Designing a minibinder for a maleylpyruvate isomerase family protein

The target is a maleylpyruvate isomerase family protein from the Terrabacteria group.

Target sequence: MSEQSSEIERNRAELKRMRAIVTRLDDEELSRPVNESWTVAGVLAHVAFWDGRALFLVEKLVRGEPLSPSDEEPEDVDWINDATRPLIHAIPPRRAADLALSLAEAVDERLASLKPELVRKTWPSDPTSPVNASRAEHRGEHLDEIEASLRN

Starting binder: MIEAIKELAEEMKNMDDGEDLEEYFEAMAELLKGMDEVDPDELVEFELLFQEAFDLFLKQLKKKEKKEKEK

Folding the sequences together gives this model.
């Protein structure tokens, strides 16, 4: 119970942080490069993609549908990121930010509503689960990248 | 908008190469551009339909790769 509450609070803290960042940025700032492959908006849409995948998988878990632990092997993650990059960069920058906030809100709400028996079937409680309940870490890493790029 | 997304997601389930996937991504981007107002519920539904179609595409692609290696 307290571990679930702590994870929920960490997810919400990074969502609040993301909302604050997005709210202050204009369209020009959203279009700035974070690195050679991604703009700020691109990173936000990338965050949206993986929050969306977590939501998709947790909905399957709730419905009792089978999950495959091997669907997202490390080399698959890299391939998925490369394959989705064209869509991410075609999205209007403000719409990418809208996706990021909407998906983070939806997945956080779903995870917070899980009964304890289902929480035990998510990562990190179950190390083999493809359902990652810890959304905060991924968001935090990318928000750090965004903030670092904008200070320069 | 939702019906167009559902139609596109059905088309994606039949895709089996990179050119089809790129065309799908371009179509999805155009649908996102066409949204006049931000509705969080619509954006979530969009992403879930995209995720479902993408999941089926990945599984289909992996089946074809496995079949080619076995021959």
């Amino acid at each position: 119970m307290s571990e679930q509450s702590s994870e929920i609070e960490r997810n919400r803290a990074e969502l609040k942080r993301m909302r604050a960042i997005v709210t202050r940025l204009d369209d020009e700032e959203l279009s700035r490069p974070v690195n050679e492959s991604w703009t700020v908006a691109g990173v936000l849409a990338h965050v949206a993609f993986w929050d969306g995948r977590a939501l998709f998988l947790v909905e399957k878990l709730v419905r009792g549908e089978p999950l495959s632990p091997s669907d997202e092997e490390p080399e698959d993650v890299d391939w998925i990121n490369d394959a989705t990059r064209p869509l991410i960069h075609a999205i209007p920058p403000r719409r990418a930010a809208d996706l990021a906030l909407s998906l983070a809100e939806a997945v956080d709400e779903r995870l917070a509503s899980l009964k304890p028996e289902l929480v035990r079937k998510t990562w990190p409680s179950d190390p083999t689960s493809p359902v990652n309940a810890s959304r905060a870490e991924h968001r935090g890493e990318h928000l750090d990248e965004i903030e670092a790029s904008l200070r320069n | 908008m939702i019906e167009a997304i559902k139609e596109l997601a059905e088309e994606m389930k039949n895709m089996d190469d990179g050119e089809d996937l790129e065309e799908y991504f371009e179509a999805m981007a155009e649908l996102l551009k066409g949204m006049d107002e931000v509705d969080p519920d619509e954006l979530v539904e969009f992403e879930l339909l995209f995720q479902e179609a993408f999941d089926l595409f990945l599984k289909q692609l992996k089946k074809k790769e496995k079949k080619e290696k076995e021959k």

All structures and binding changes described here are computed predictions, not experimental observations.

1. The first design swaps L to A at position 43, V to M at 44 and D to N at 55. Computed binding drops sharply, and no reliable pose emerges. In the starting binder's third helix, L43 rests against target R95, D98 and L99, V44 meets target S102 and A106, and D55 forms a salt bridge with target R53. Lost packing, crowding or lost charge could each be responsible. The starting binder remains the current lead.

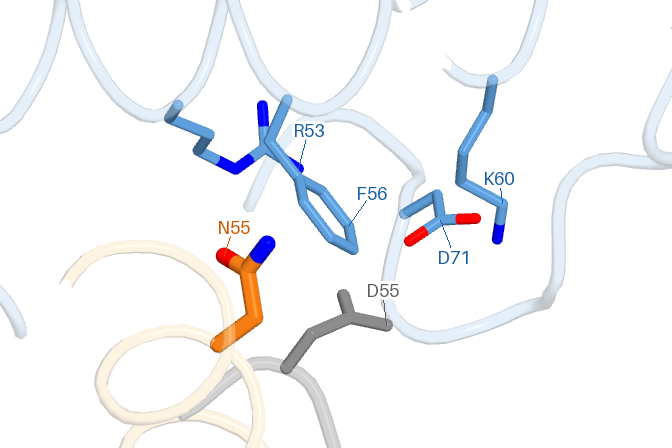
D to N at 55 with target R53, F56, K60 and D71; in close-ups, old side chains are gray, new ones orange and target residues blue. Dashes in these pictures mark polar contacts in a single prediction; the discussion ignores those that don't recur across predictions.

2. Swapping L to H at position 48 ranks far worse, leaving the binder's placement uncertain. L48 lies against target L55 and F56, a greasy patch that probably suits a polar ring poorly.

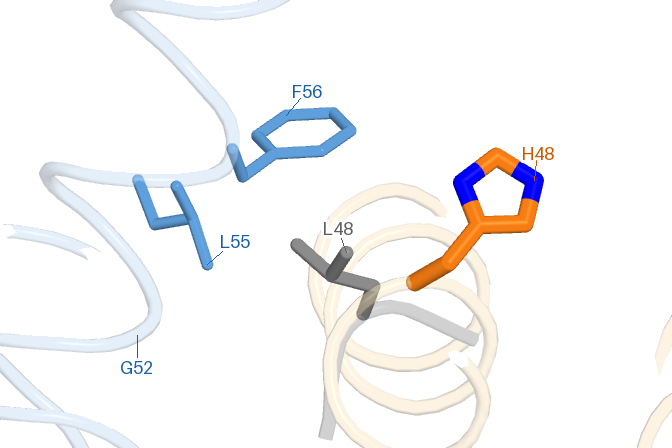
L to H at 48 with target G52, L55 and F56.

3. A swap of E to W at position 52 is predicted to destabilize the complex severely. E52 leans on target F56, and although tryptophan could in principle stack there, no dependable binding mode appears. The indole may simply be too large.

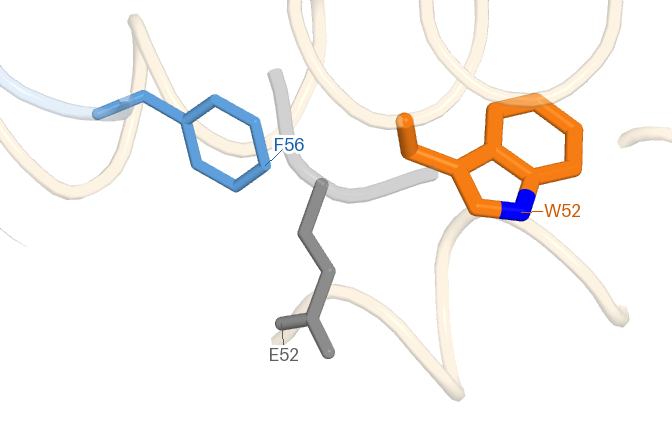
E to W at 52 with target F56.

4. With V to Y at position 38, computed binding is essentially unchanged. This loop valine touches target D98; tyrosine adds a hydrogen bond to it and reaches target R95. The extra contacts bring no evident benefit, so the valine stays.

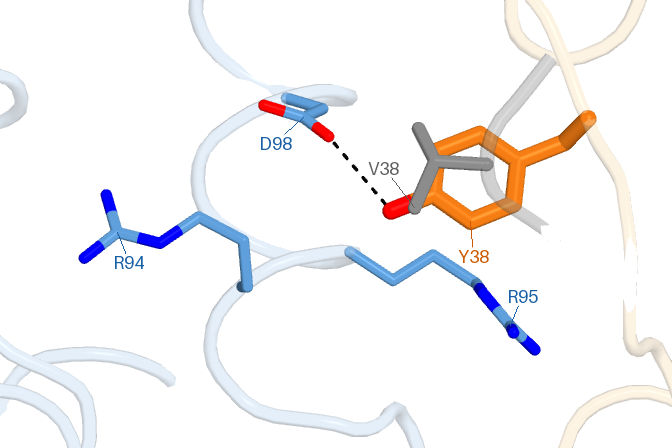
V to Y at 38 with target R94, R95 and D98.

5. This design swaps F to Y at position 25 and is predicted to bind much more tightly. In the second helix, F25 sits against target A83, T84 and L87. Tyrosine keeps the L87 contact and hydrogen bonds to the A83 backbone, plausibly fixing the helix in place. Elsewhere, binder D36 gains a salt bridge to target R95, while binder E47 and Q51 reach target L99 and F49, respectively. This becomes the current lead.

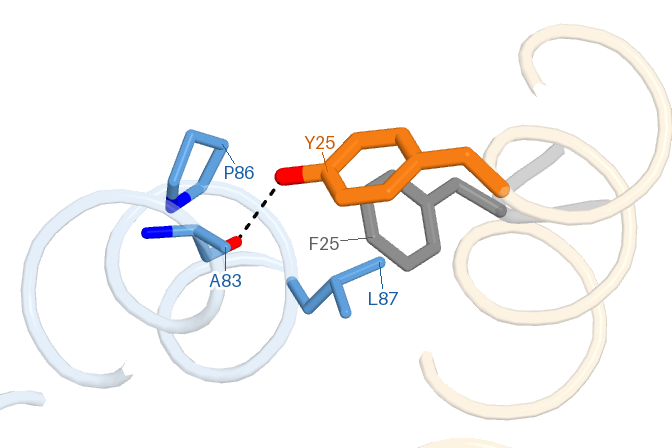
F to Y at 25 with target A83, P86 and L87.

6. Swapping D to G at position 36, L to M at 48 and F to L at 54 ranks far worse. Glycine gives up the salt bridge and backbone hydrogen bond to target R95, and methionine trades target L55 for E59. F54 spans target F49, I80, A83, T84 and L87, whereas leucine reaches only F49. That shrunken hydrophobic contact is a likely contributor, though it is not isolated.

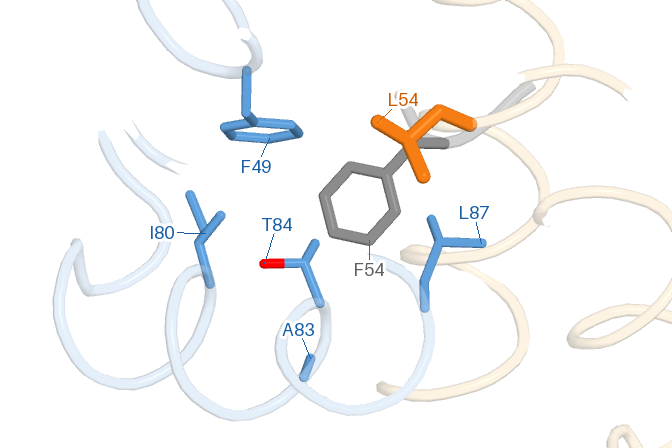
F to L at 54 with target F49, I80, A83, T84 and L87.

7. Next come D to S at position 36, E to R at 47 and L to I at 58. Computed binding falls steeply, without a credible pose. In the current lead, D36 pairs with target R95, E47 lies along target L99 and L103, and L58 touches target I80. The long, positive arginine may fit badly between those leucines, but the effects cannot be separated.

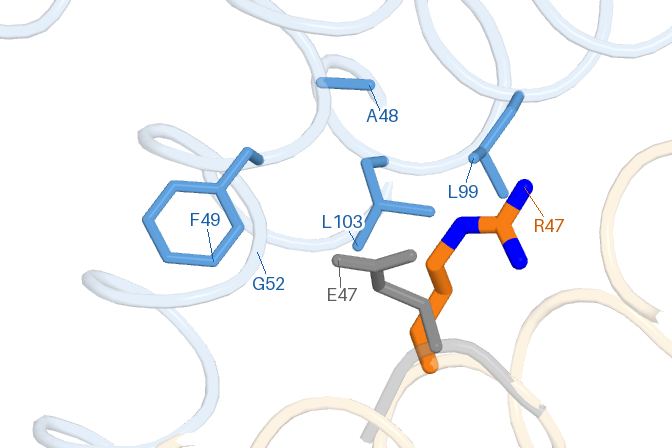
E to R at 47 with target A48, F49, G52, L99 and L103.

8. The combination of A to E at position 29, E to K at 47 and L to D at 48 is predicted to bind much more weakly. No trustworthy pose results. A29 only grazes target L87 and A90, and all three swaps put new charges beside nonpolar surface. Aspartate facing target L55 and F56 looks especially costly.

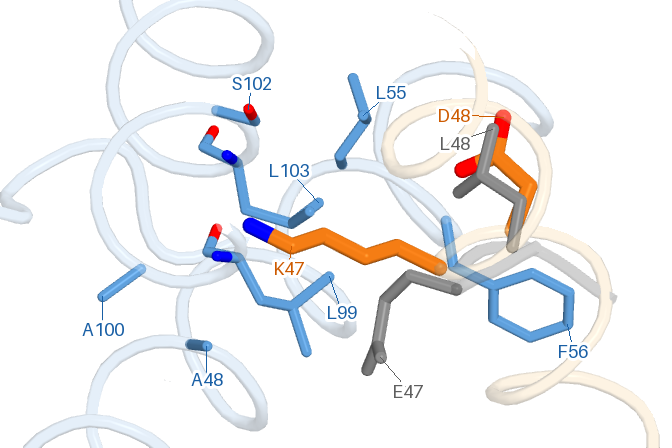
E to K at 47 and L to D at 48, with nearby target residues including L55, F56, L99 and L103.

9. Swapping A to I at position 29, E to S at 47 and Q to N at 51 ranks worse. Isoleucine still only skims the target, and serine keeps target L103 but loses L99. Asparagine hydrogen bonds to target R53 but loses glutamine's bond to the target F49 backbone. The shorter side chains may lack the necessary reach.

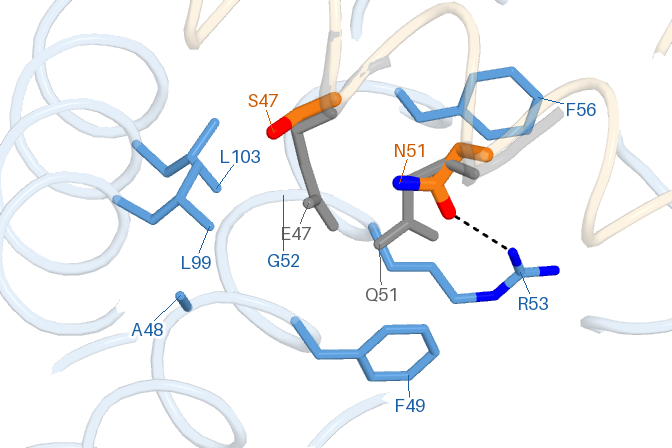
Q to N at 51 and E to S at 47, with nearby target residues including F49, R53, L99 and L103.

10. With L to F at position 32, D to A at 36 and K to V at 62, computed binding goes down substantially. Phenylalanine leaves target I91 for T84 and I88, keeping L87. Alanine loses the salt bridge to target R95, and valine loses both the bridge to target D76 and a hydrogen bond to the target S70 backbone. Binder M28, K33 and M35 also shed contacts, suggesting that the second helix shifts.

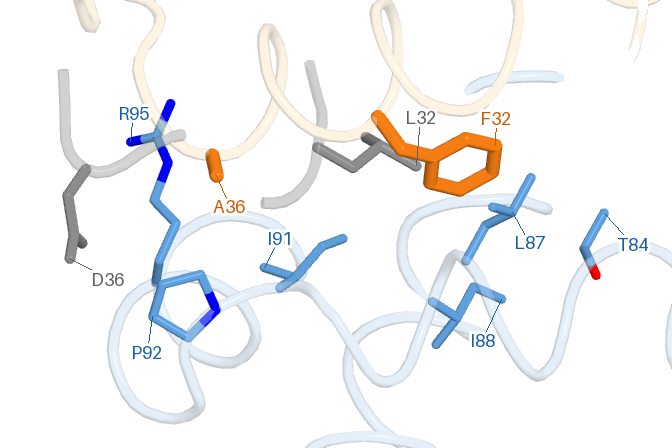
L to F at 32 and D to A at 36, with target T84, L87, I88, I91, P92 and R95.

11. A swap of P to N at position 40 ranks about the same. Proline, early in the third helix, only brushes target R95. Asparagine hydrogen bonds to it, but binder D36 loses its own bonds to that arginine, so the changes may cancel. The swap is not kept.

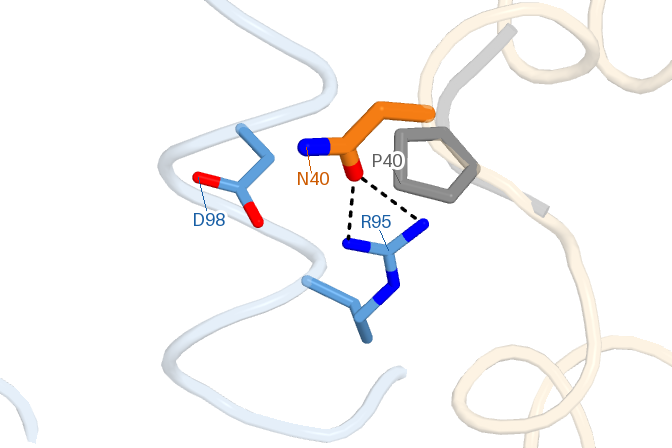
P to N at 40 with target R95 and D98.

12. Swapping D to N at position 36, D to E at 55 and L to K at 58 is predicted to stabilize the complex. Asparagine retains contact with target P92 but gives up the bonds to R95. E55 preserves the salt bridge with target R53, although it nears target D71. K58 exchanges target I80 for W79 and pairs with D71, while lying near the like-charged R53. Binder F54 also reaches target W79. No single swap can take the credit, and all three enter the current lead.

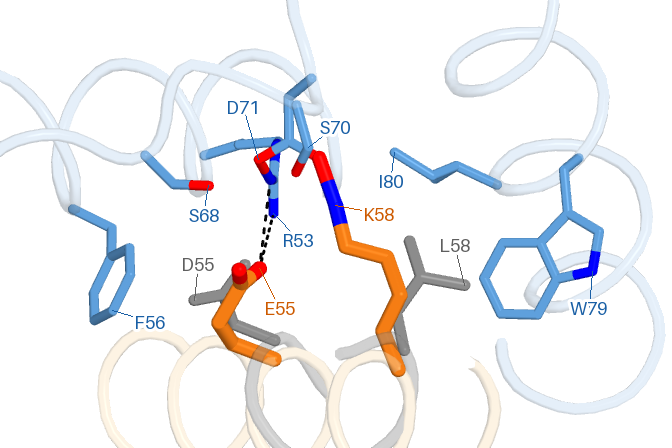
D to E at 55 and L to K at 58, with nearby target residues including R53, D71, W79 and I80.

13. The swaps V to Y at position 44, F to A at 54 and F to L at 57 rank far worse, with no well-defined pose. Alanine removes the ring covering the target patch from F49 to L87, and tyrosine may crowd target S102 and A106. F57 makes only glancing contact with target W79, so it probably matters less.

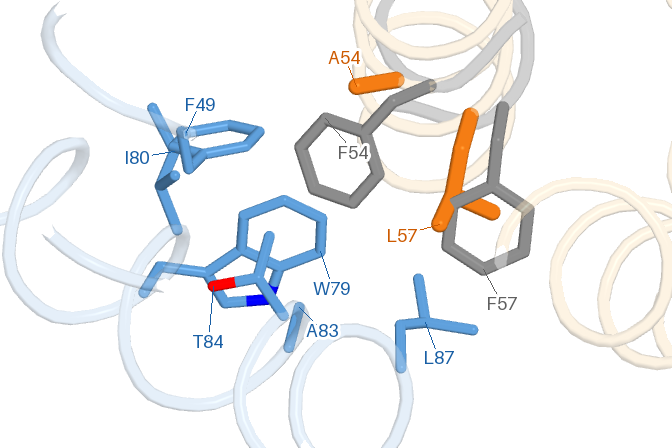
F to A at 54 and F to L at 57, with target F49, W79, I80, A83, T84 and L87.

14. Swapping Y back to F at position 25 sends computed binding far down. The bond to the target A83 backbone disappears, the ring holds no consistent target contact, and the binder adopts another pose. Since only a hydroxyl is removed, this supports its role as an anchor.

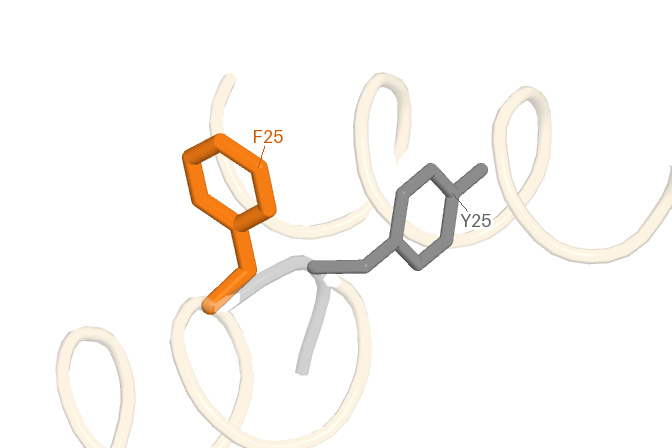
Y to F at 25.

15. This design combines Y to F at position 25, E to D at 52 and F to L at 54. It is predicted to bind far more weakly and cannot be placed reliably. Losing the hydroxyl could suffice, so the cost of shortening E52 beside target F56, or shrinking F54, remains unclear.

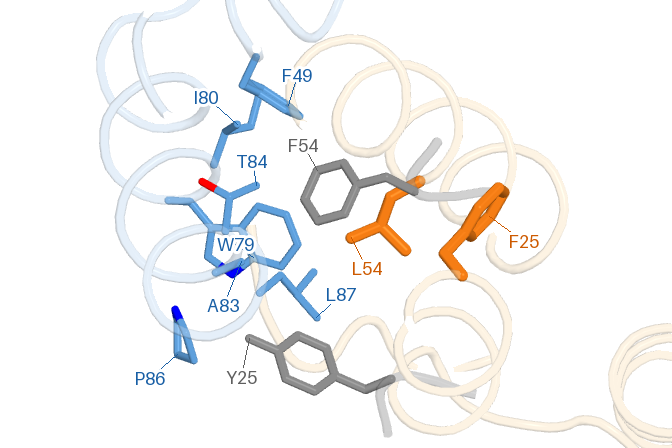
F to L at 54 and Y to F at 25, with nearby target residues including F49, W79, A83 and L87.

16. After a swap of K to R at position 33, the ranking holds roughly steady. Both long, positive side chains rest against target A90 without forming a salt bridge. The lysine stays.

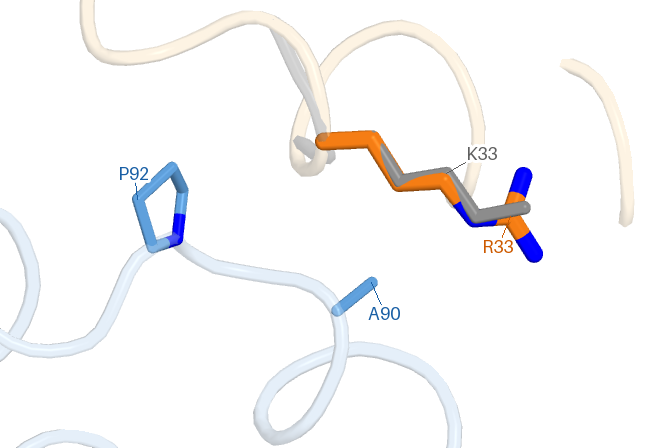
K to R at 33 with target A90 and P92.

17. Swapping K to E at position 58 leaves computed binding about level. Lysine pairs with target D71, whereas glutamate pairs with target R53, and both touch target W79. With a partner available for either charge, the sign seems unimportant. The current lead keeps K58.

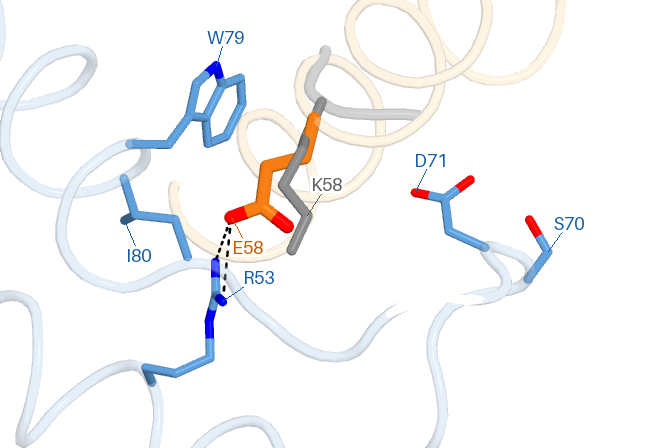
K to E at 58 with target R53, S70, D71, W79 and I80.

18. Swapping E to V at position 47, L to T at 48 and K to I at 58 ranks far worse, and no convincing pose is found. These shorter, beta-branched residues are less suited to a helix. They may also weaken contacts with target L99 and L103, L55 and F56, and D71, respectively.

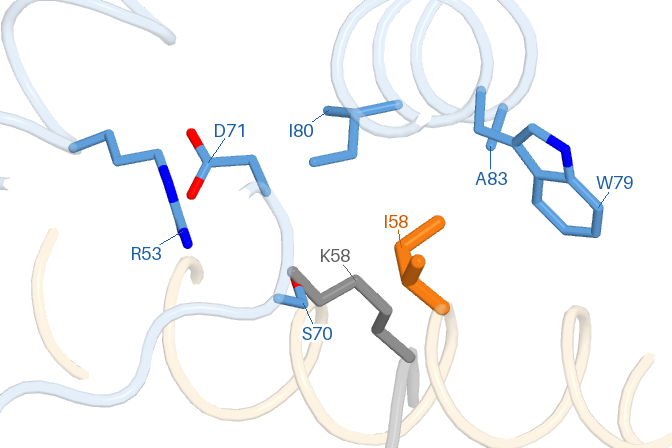
K to I at 58 with target R53, S70, D71, W79, I80 and A83.

The best design overall is design 12, which ranks far better than the start and has a confidently predicted interface. It carries F to Y at 25, D to N at 36, D to E at 55 and L to K at 58.

Final binder: MIEAIKELAEEMKNMDDGEDLEEYYEAMAELLKGMNEVDPDELVEFELLFQEAFELFKKQLKKKEKKEKEK

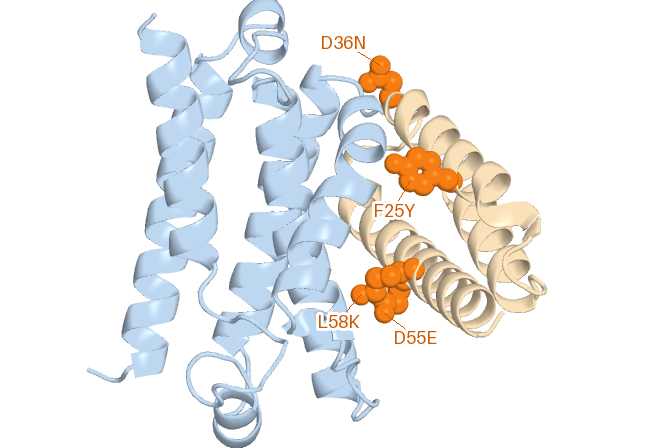
The final complex, with the target pale blue, the binder pale orange and side chains that differ from the start as orange spheres.

Against this target, the predictions favor hydrophobic packing held in register by a few polar bonds. Single swaps give the firmest lessons: tyrosine at binder position 25 to bond with the target A83 backbone, leucine rather than histidine at 48 against target L55 and F56, and no tryptophan at 52.

Combined swaps suggest, less firmly, keeping the binder's broad F54 ring, leucines at 32 and 43, a compact V44, and the reach of E47 and Q51. They also favor an acid at 55 for target R53 and lysine at 62 for target D76. Binder position 58 accepts either lysine or glutamate, and extra hydrogen bonds from 38 or 40 bring no predicted gain. The changes to avoid are removing the Y25 hydroxyl, putting polar groups at 48 and, probably, shrinking F54 or placing a positive charge at 47.